# A helical minibinder against a UBC core domain

Target sequence: MFDADTSLAKFLNDVECATSIYAFEIVDEEQKELKMMLATGDTTPYAGAVYEVVFRFPESYPFGVPHATFGSPIWNTWVHPVNKQVHFDDSQTWNVVDSLAYVEGLIQKPDMDEFSTFFRVARFWAGVYGHR

Starting binder sequence: MSKKERKKEELEFLKSMKELLKAVIDTMSLSRLDRFIDLLIEFVDEVEDEDYEDFEDDDDDFDFDELKELLEKLKEQIEKAR

Co-folded model of the target and the binder:
Amino acid sequence: MFDADTSLAKFLNDVECATSIYAFEIVDEEQKELKMMLATGDTTPYAGAVYEVVFRFPESYPFGVPHATFGSPIWNTWVHPVNKQVHFDDSQTWNVVDSLAYVEGLIQKPDMDEFSTFFRVARFWAGVYGHR
Amino acid sequence: MSKKERKKEELEFLKSMKELLKAVIDTMSLSRLDRFIDLLIEFVDEVEDEDYEDFEDDDDDFDFDELKELLEKLKEQIEKAR
């Protein structure tokens, strides 16, 4: 049964559970807004960069698709290069942990060939826009 | 991901290219922009040359020549400014 108070309570409980796995900031409890800082290991094109990602979960949580937006441009298969929005598959549900895990995975294990021009563009962009 | 699916994703990136260039043109030095355009030209050539499963690909209406012309014009403008 959906109602706004039950949804928020579910979200906050899921956030509390996620703190044992991930480091993030609660930006706005009522808007279901979180902020995560991401860095990667040496084998990705993003090595040496730090990215800020802001998540906003839907009013109907745990139903619906979250929004996640990178704070700076990133060259990645699942992130729009201009509006910096992460693509979430709307055929599944997205709780807090699943959403954080997915976005972290986009930069920790990017879906690209290290010898491709796509990788070289990603590396170049990380050097331009990635925070240190 | 199949070759056709990968090319389809790559074409989506290329379709946003004009908007992308507008968004980044003031955020890079001329030398960085020059390097980015070189990389983009190489990327466009790679996408254009990729094999298809279907030789008559109906969803491949992308005008590579138009994009290459835009990128070459930008290269010329950067070279004149340097």
């Amino acid at each position: 049964m959906f109602d706004a108070d039950t949804s928020l309570a579910k979200f906050l409980n899921d956030v509390e559970c996620a703190t044992s796995i991930y480091a993030f900031e609660i930006v706005d409890e009522e808007q279901k807004e979180l902020k995560m800082m991401l860095a990667t290991g040496d084998t990705t094109p993003y090595a040496g960069a730090v990215y800020e990602v802001v998540f906003r979960f839907p009013e109907s949580y745990p139903f619906g698709v979250p929004h996640a937006t990178f704070g700076s441009p990133i060259w990645n298969t699942w992130v729009h290069p201009v509006n910096k929005q992460v693509h979430f598959d709307d055929s599944q549900t997205w709780n807090v942990v699943d959403s954080l895990a997915y976005v972290e995975g986009l930069i920790q294990k990017p879906d690209m060939d290290e010898f491709s021009t796509f990788f070289r563009v990603a590396r170049f962009w990380a050097g331009v826009y990635g925070h240190r | 991901m199949s070759k056709k699916e990968r090319k389809k994703e790559e074409l989506e990136f290329l379709k946003s290219m004009k908007e992308l260039l507008k968004a980044v043109i003031d955020t890079m030095s001329l030398s960085r922009l020059d390097r980015f355009i070189d990389l983009l030209i190489e990327f466009v050539d790679e996408v254009e040359d990729e094999d298809y499963e279907d030789f008559e690909d109906d969803d491949d209406d992308f005008d590579f020549d138009e994009l290459k012309e835009l990128l070459e014009k930008l290269k010329e403008q950067i070279e004149k400014a340097r």

The target was a UBC core domain-containing protein from Caenorhabditis nigoni, possibly just one domain of it. Its site combined a loop bearing W75, T77, W78, P81 and V82, a second loop bearing D111, and a helical stretch presenting T117, F118, R120, F124, W125, V128 and Y129. The 82-residue binder laid its first helix along the loops and toward Y129, and its second along the helical stretch.

All structures and binding effects here were model predictions, and experiments might show something different. Each variant was built on, and compared with, the best design up to that point, called the working design.

## The edges near F124 and D111

For binding the target, R35->E was predicted to make the binder superior to the starting design. This residue on the second helix rested against the target's F124 as either arginine or glutamate. Nearby, the binder's R32 gained contact with the target's V128, and its L39 with V121. Removing a positive charge may have let the helix settle closer to a surface that carried R120, although the glutamate formed no salt bridge with the target. The variant became the working design.

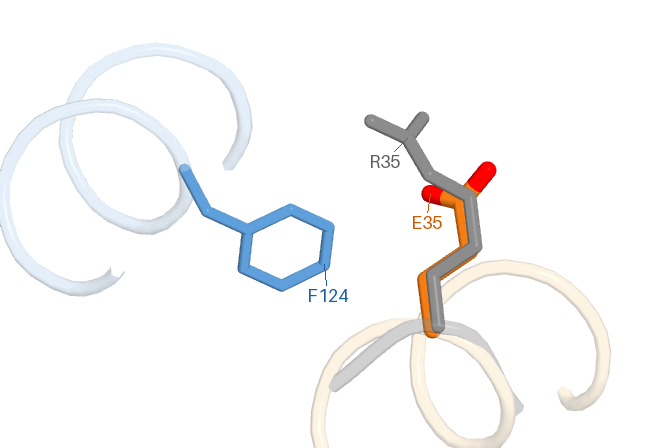
R35->E beside the target's F124, with the old side chain gray, the new one orange and target residues blue. The close-ups each come from a single predicted structure, whose polar contacts are dashed; the text counts only contacts that most of the models share.

Modelled binding deteriorated after R6->K. On the first helix, R6 had formed a salt bridge with the target's D111 and a hydrogen bond to its backbone, whereas lysine held no steady contact. The binder's M1, E9 and L20 also lost contacts with the target's loops. Lysine kept the charge, so arginine's longer reach and broader hydrogen-bonding group may have mattered. R6 was retained.

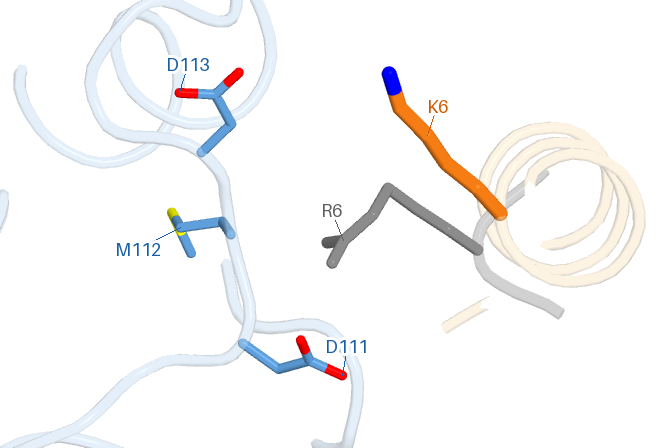
R6->K with the target's D111, M112 and D113.

## The aromatic face around W125

All told, the variant combining L20->F and F36->H was expected to bind far more weakly. On the first helix, L20 had touched the target's W75, P81, V82 and W125; on the second, F36 had lain against F124 and W125. The variant could not be placed reliably on the target. Added bulk at 20 or a more polar ring at 36 could have disturbed this hydrophobic center, but the effects were inseparable. Both swaps were dropped.

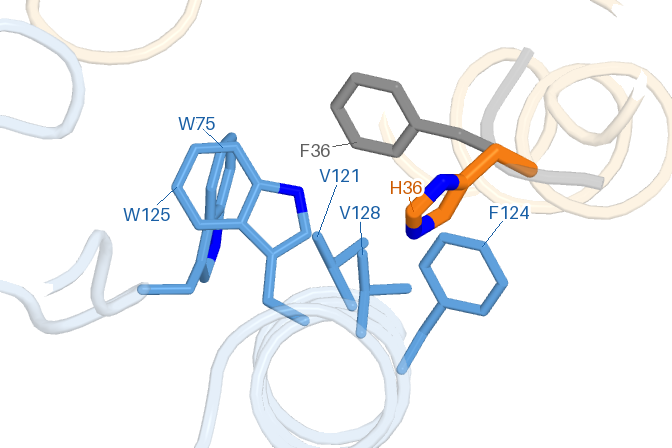
F36->H, laid onto the earlier design's pose, with the target's W75, V121, F124, W125 and V128.

Once V24->A was made, the predicted interaction was essentially preserved. Valine on the first helix had met the target's W125, while the smaller alanine only grazed Y129. That contact therefore seemed dispensable, but trimming it brought no advantage, and V24 stayed.

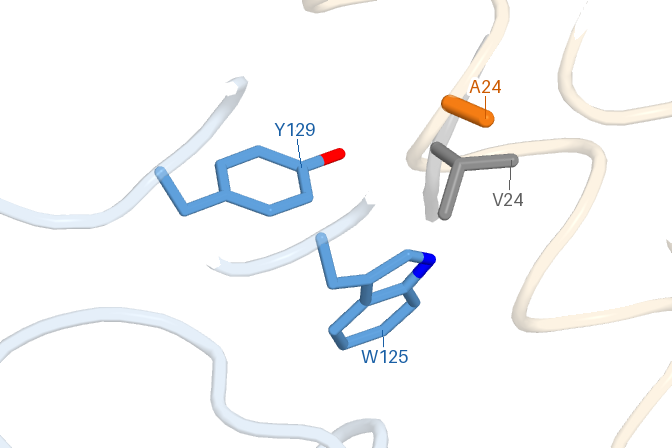
V24->A near the target's W125 and Y129.

## The binder's N-terminal end and the target's loops

Following E12->N, the target was predicted to be bound about as well as by the working design. Neither side chain at this first-helix position engaged the target steadily. Elsewhere, the binder's V24 lost contact with W125 and its R6 lost both bonds to D111, which cautioned against blaming those bonds alone for the lysine result. E12 was kept.

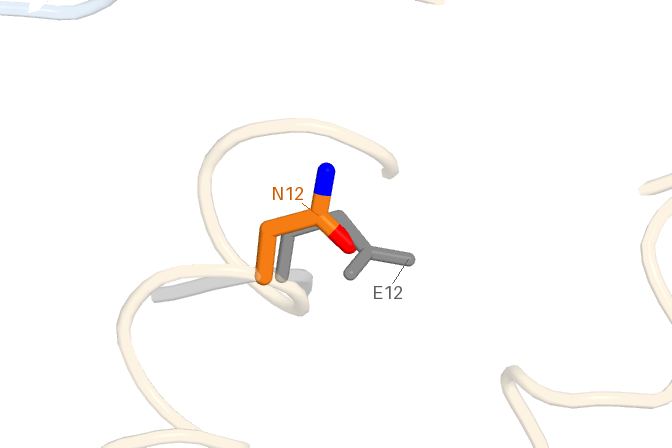
E12->N, with no target residue close enough to be drawn.

The computed effect of E9->D was a probable impairment. Glutamate on the first helix had leaned on the target's T77 and W78, but aspartate, one methylene shorter, made no lasting contact. The binder's M1 also lost T77 and D111, and R6 lost its backbone hydrogen bond. Since the charge was unchanged, lost reach was the likelier cause. The swap was discarded.

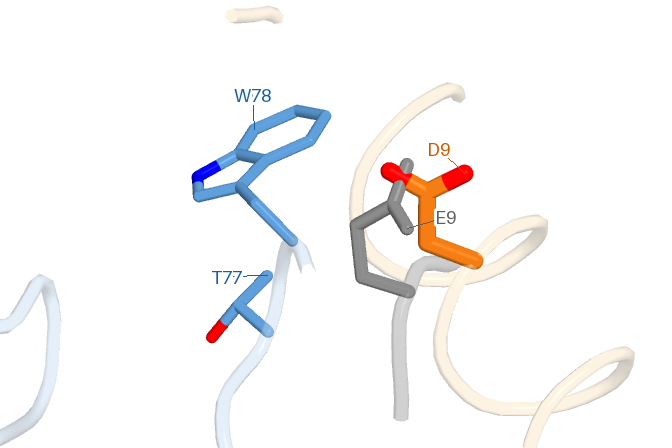
E9->D beside the target's T77 and W78.

With M1->H, the binder was predicted to be on par with the working design. Methionine in the terminal loop had touched the target's T77, W78 and D111, and histidine kept W78 and D111. The binder's R6 now lay against D111 without the backbone hydrogen bond. A chain end can often accommodate different side chains, which may explain the tolerance. M1 remained.

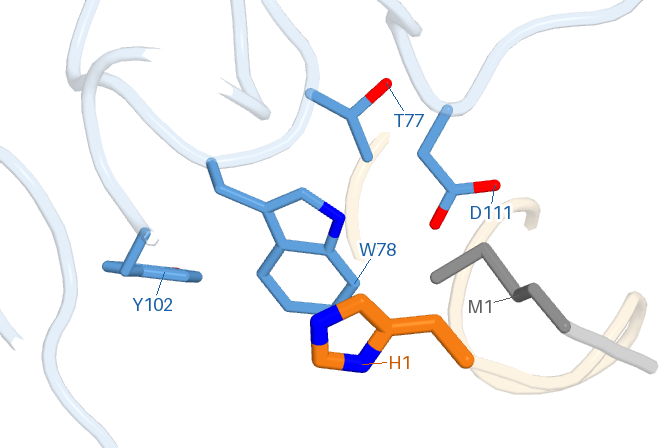
M1->H among the target's T77, W78, Y102 and D111.

## R120 and the patch around P81

Predicted binding deteriorated sharply after E42->N. Glutamate on the second helix had formed a salt bridge with the target's R120, whereas asparagine merely brushed T117. The swap removed both charge and length, so this variant alone could not show which mattered more. Asparagine is also less comfortable in a helix. E42 was retained.

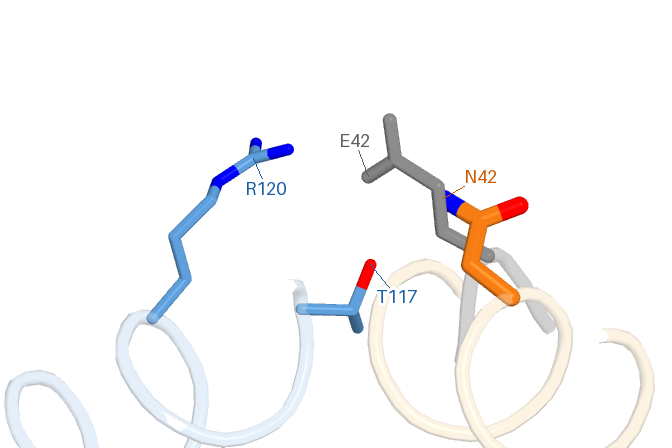
E42->N with the target's T117 and R120.

Overall, the L20->Y variant bound more weakly in the model. Leucine had nestled among the target's W75, P81, V82 and W125; tyrosine kept only V82 of these and reached H80 instead. The binder's M17 picked up W75 and P81, and its M28 picked up W125, apparently without making up the loss. The large ring probably fitted poorly where leucine had sat, and the swap was set aside.

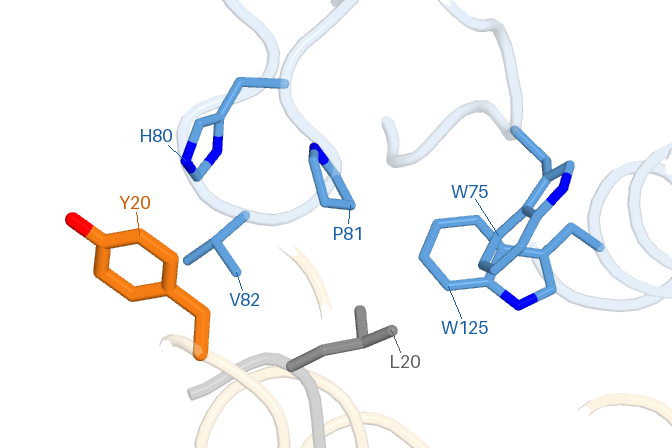
L20->Y with the target's W75, H80, P81, V82 and W125.

## The surface between T77 and F118

Once E9->M was made, the modelled interaction was strengthened. Glutamate had touched the target's T77 and W78, while methionine kept T77 and traded W78 for F118. The binder's F13 gave up T77, and its M1 gave up D111. Together with the aspartate result, this suggested that position 9 needed length, and that a nonpolar tip suited the aromatic F118 better than a carboxylate did. The swap joined E35 in the working design.

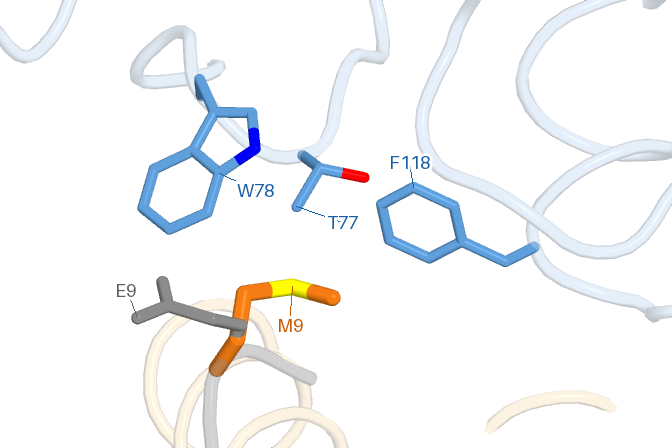
E9->M with the target's T77, W78 and F118.

Following F13->M, the target was expected to be bound far worse than by the working design. Both residues at this first-helix position touched the target's W75, P81 and F118, so their partners did not explain the size of the loss. The binder's M9, however, shifted from F118 to W78. A rigid, flat ring may have filled the space and supported M9 in a way that a flexible chain could not. F13 stayed.

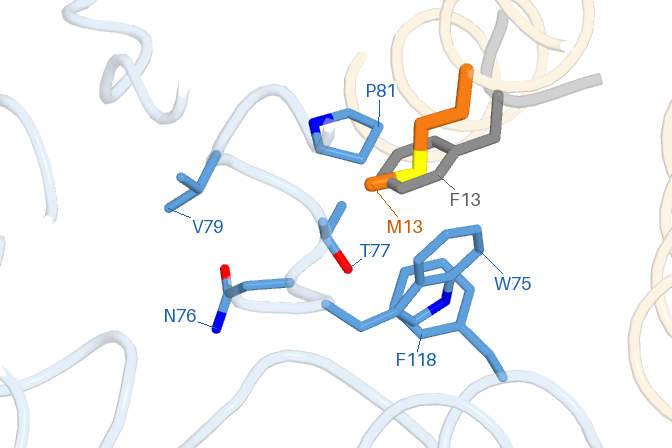
F13->M among the target's W75, N76, T77, V79, P81 and F118.

## The target's helical stretch

For E42->Q, the prediction was a probable wash. Glutamine replaced the salt bridge to the target's R120 with a hydrogen bond to the same residue. It matches glutamate in length but is neutral like asparagine, so reaching R120 with a polar group appeared more important than carrying a charge. The working design kept E42.

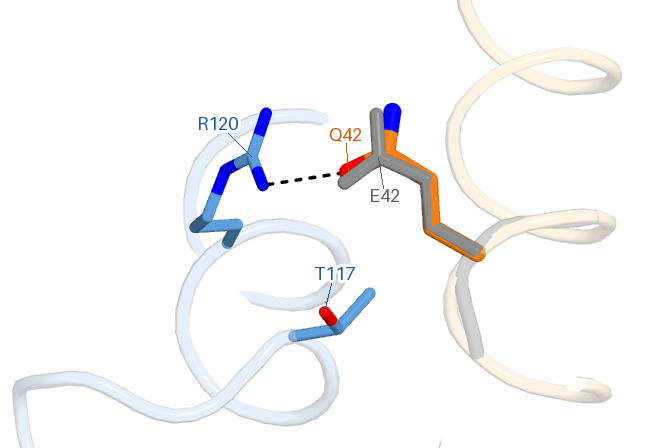
E42->Q with the target's T117 and R120.

As a pair, F36->L and F43->R were predicted to leave the binder far inferior to the working design. On the second helix, F36 had covered the target's F124 and W125, and F43 had met W75, T117 and F118. No dependable binding arrangement emerged for the variant. Shrinking one side chain and putting a charge against aromatic residues with the other were both plausible causes, but neither was tested alone. Both phenylalanines were retained.

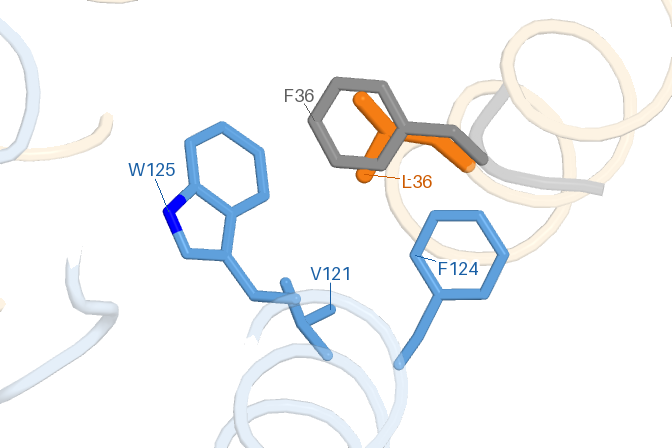
F36->L with the target's V121, F124 and W125.

## From P81 across to V128

Computed binding improved after L20->I and R32->Q were made together. Isoleucine kept the target's W75, P81 and W125 but released V82, which the binder's A23 took up. On the second helix, glutamine kept arginine's contact with V128 but not with F124. The binder's M28 gained W125 and its M1 regained D111, while F43 lost W75. A better aliphatic fit, the removal of another positive charge, or both could have helped. The two swaps entered the working design together.

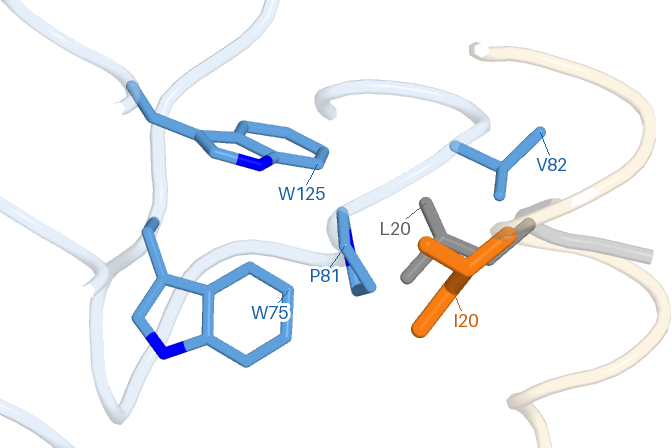
L20->I with the target's W75, P81, V82 and W125.

## The rims at T117 and Y129

On balance, the E46->D variant was predicted to bind much as the working design did. Glutamate on the second helix had hydrogen-bonded to both the side chain and the backbone of the target's T117. Aspartate lost the backbone bond but still touched T117 and bonded to its side chain, which apparently sufficed. E46 was left in place.

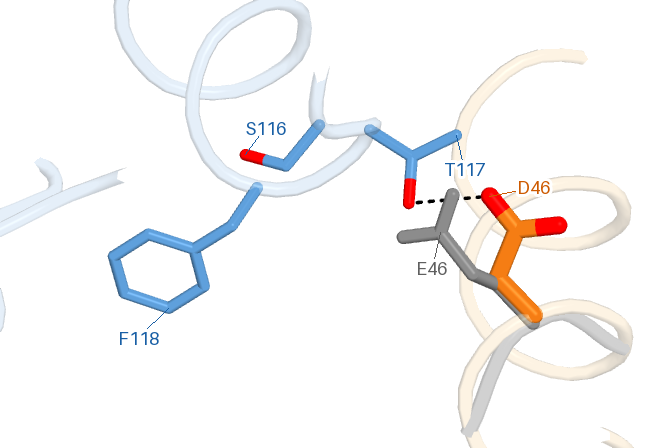
E46->D with the target's S116, T117 and F118.

Once V24->A and T27->G were combined, the computed interaction stayed about the same. Alanine again gave up the target's W125. Threonine on the first helix had touched and hydrogen-bonded to Y129, whereas glycine only skimmed V128 and Y129. The binder's M28 lost Y129 and its Q32 lost V128, but a new backbone hydrogen bond between its A23 and Y129 may have compensated. Neither swap was adopted.

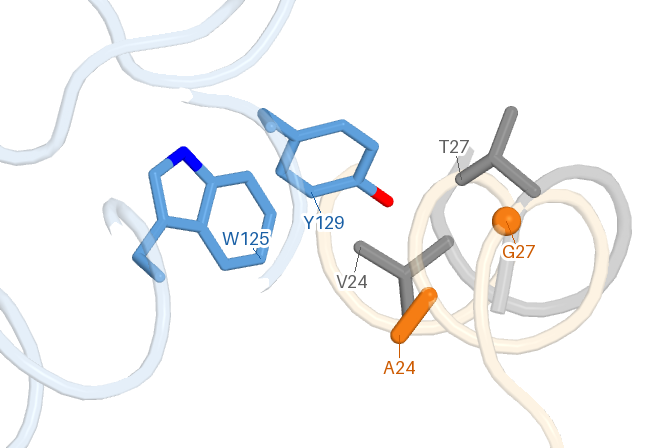
V24->A and T27->G near the target's W125 and Y129.

## The whole interface

The best design overall carried E9->M, L20->I, R32->Q and R35->E. It had a confidently modelled interface and was predicted to bind far better than the starting design.

Final binder sequence: MSKKERKKMELEFLKSMKEILKAVIDTMSLSQLDEFIDLLIEFVDEVEDEDYEDFEDDDDDFDFDELKELLEKLKEQIEKAR

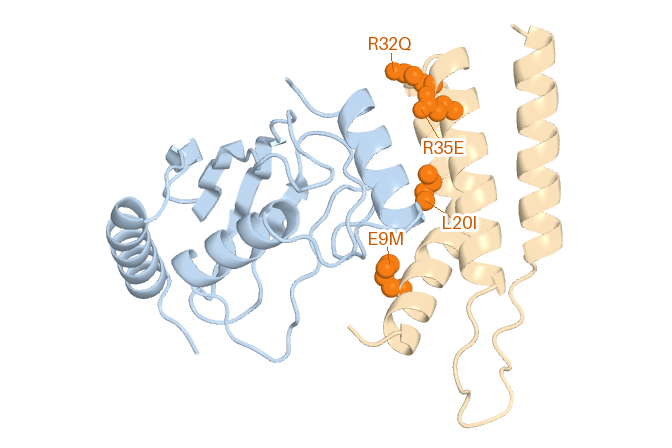
The final complex, with the target pale blue, the binder pale orange and the side chains that differ from the start as orange spheres.

The predictions favored a hydrophobic center over the target's W75, P81, F118, F124 and W125. On the binder, that meant phenylalanine at 13, a long nonpolar chain at 9, and an aliphatic residue at 20. Phenylalanines at 36 and 43 looked worth keeping, although they were changed only in paired swaps.

Around that center, the predictions favored arginine at 6 facing D111, glutamate or glutamine at 42 reaching R120, and glutamate over arginine at 35. Isoleucine at 20 and glutamine at 32 were supported only as a pair. Positions 1, 12, 24, 27 and 46 tolerated the swaps tried. The changes to avoid were shorter polar side chains at 9 and 42, lysine at 6, methionine at 13, and a bulky aromatic ring at 20.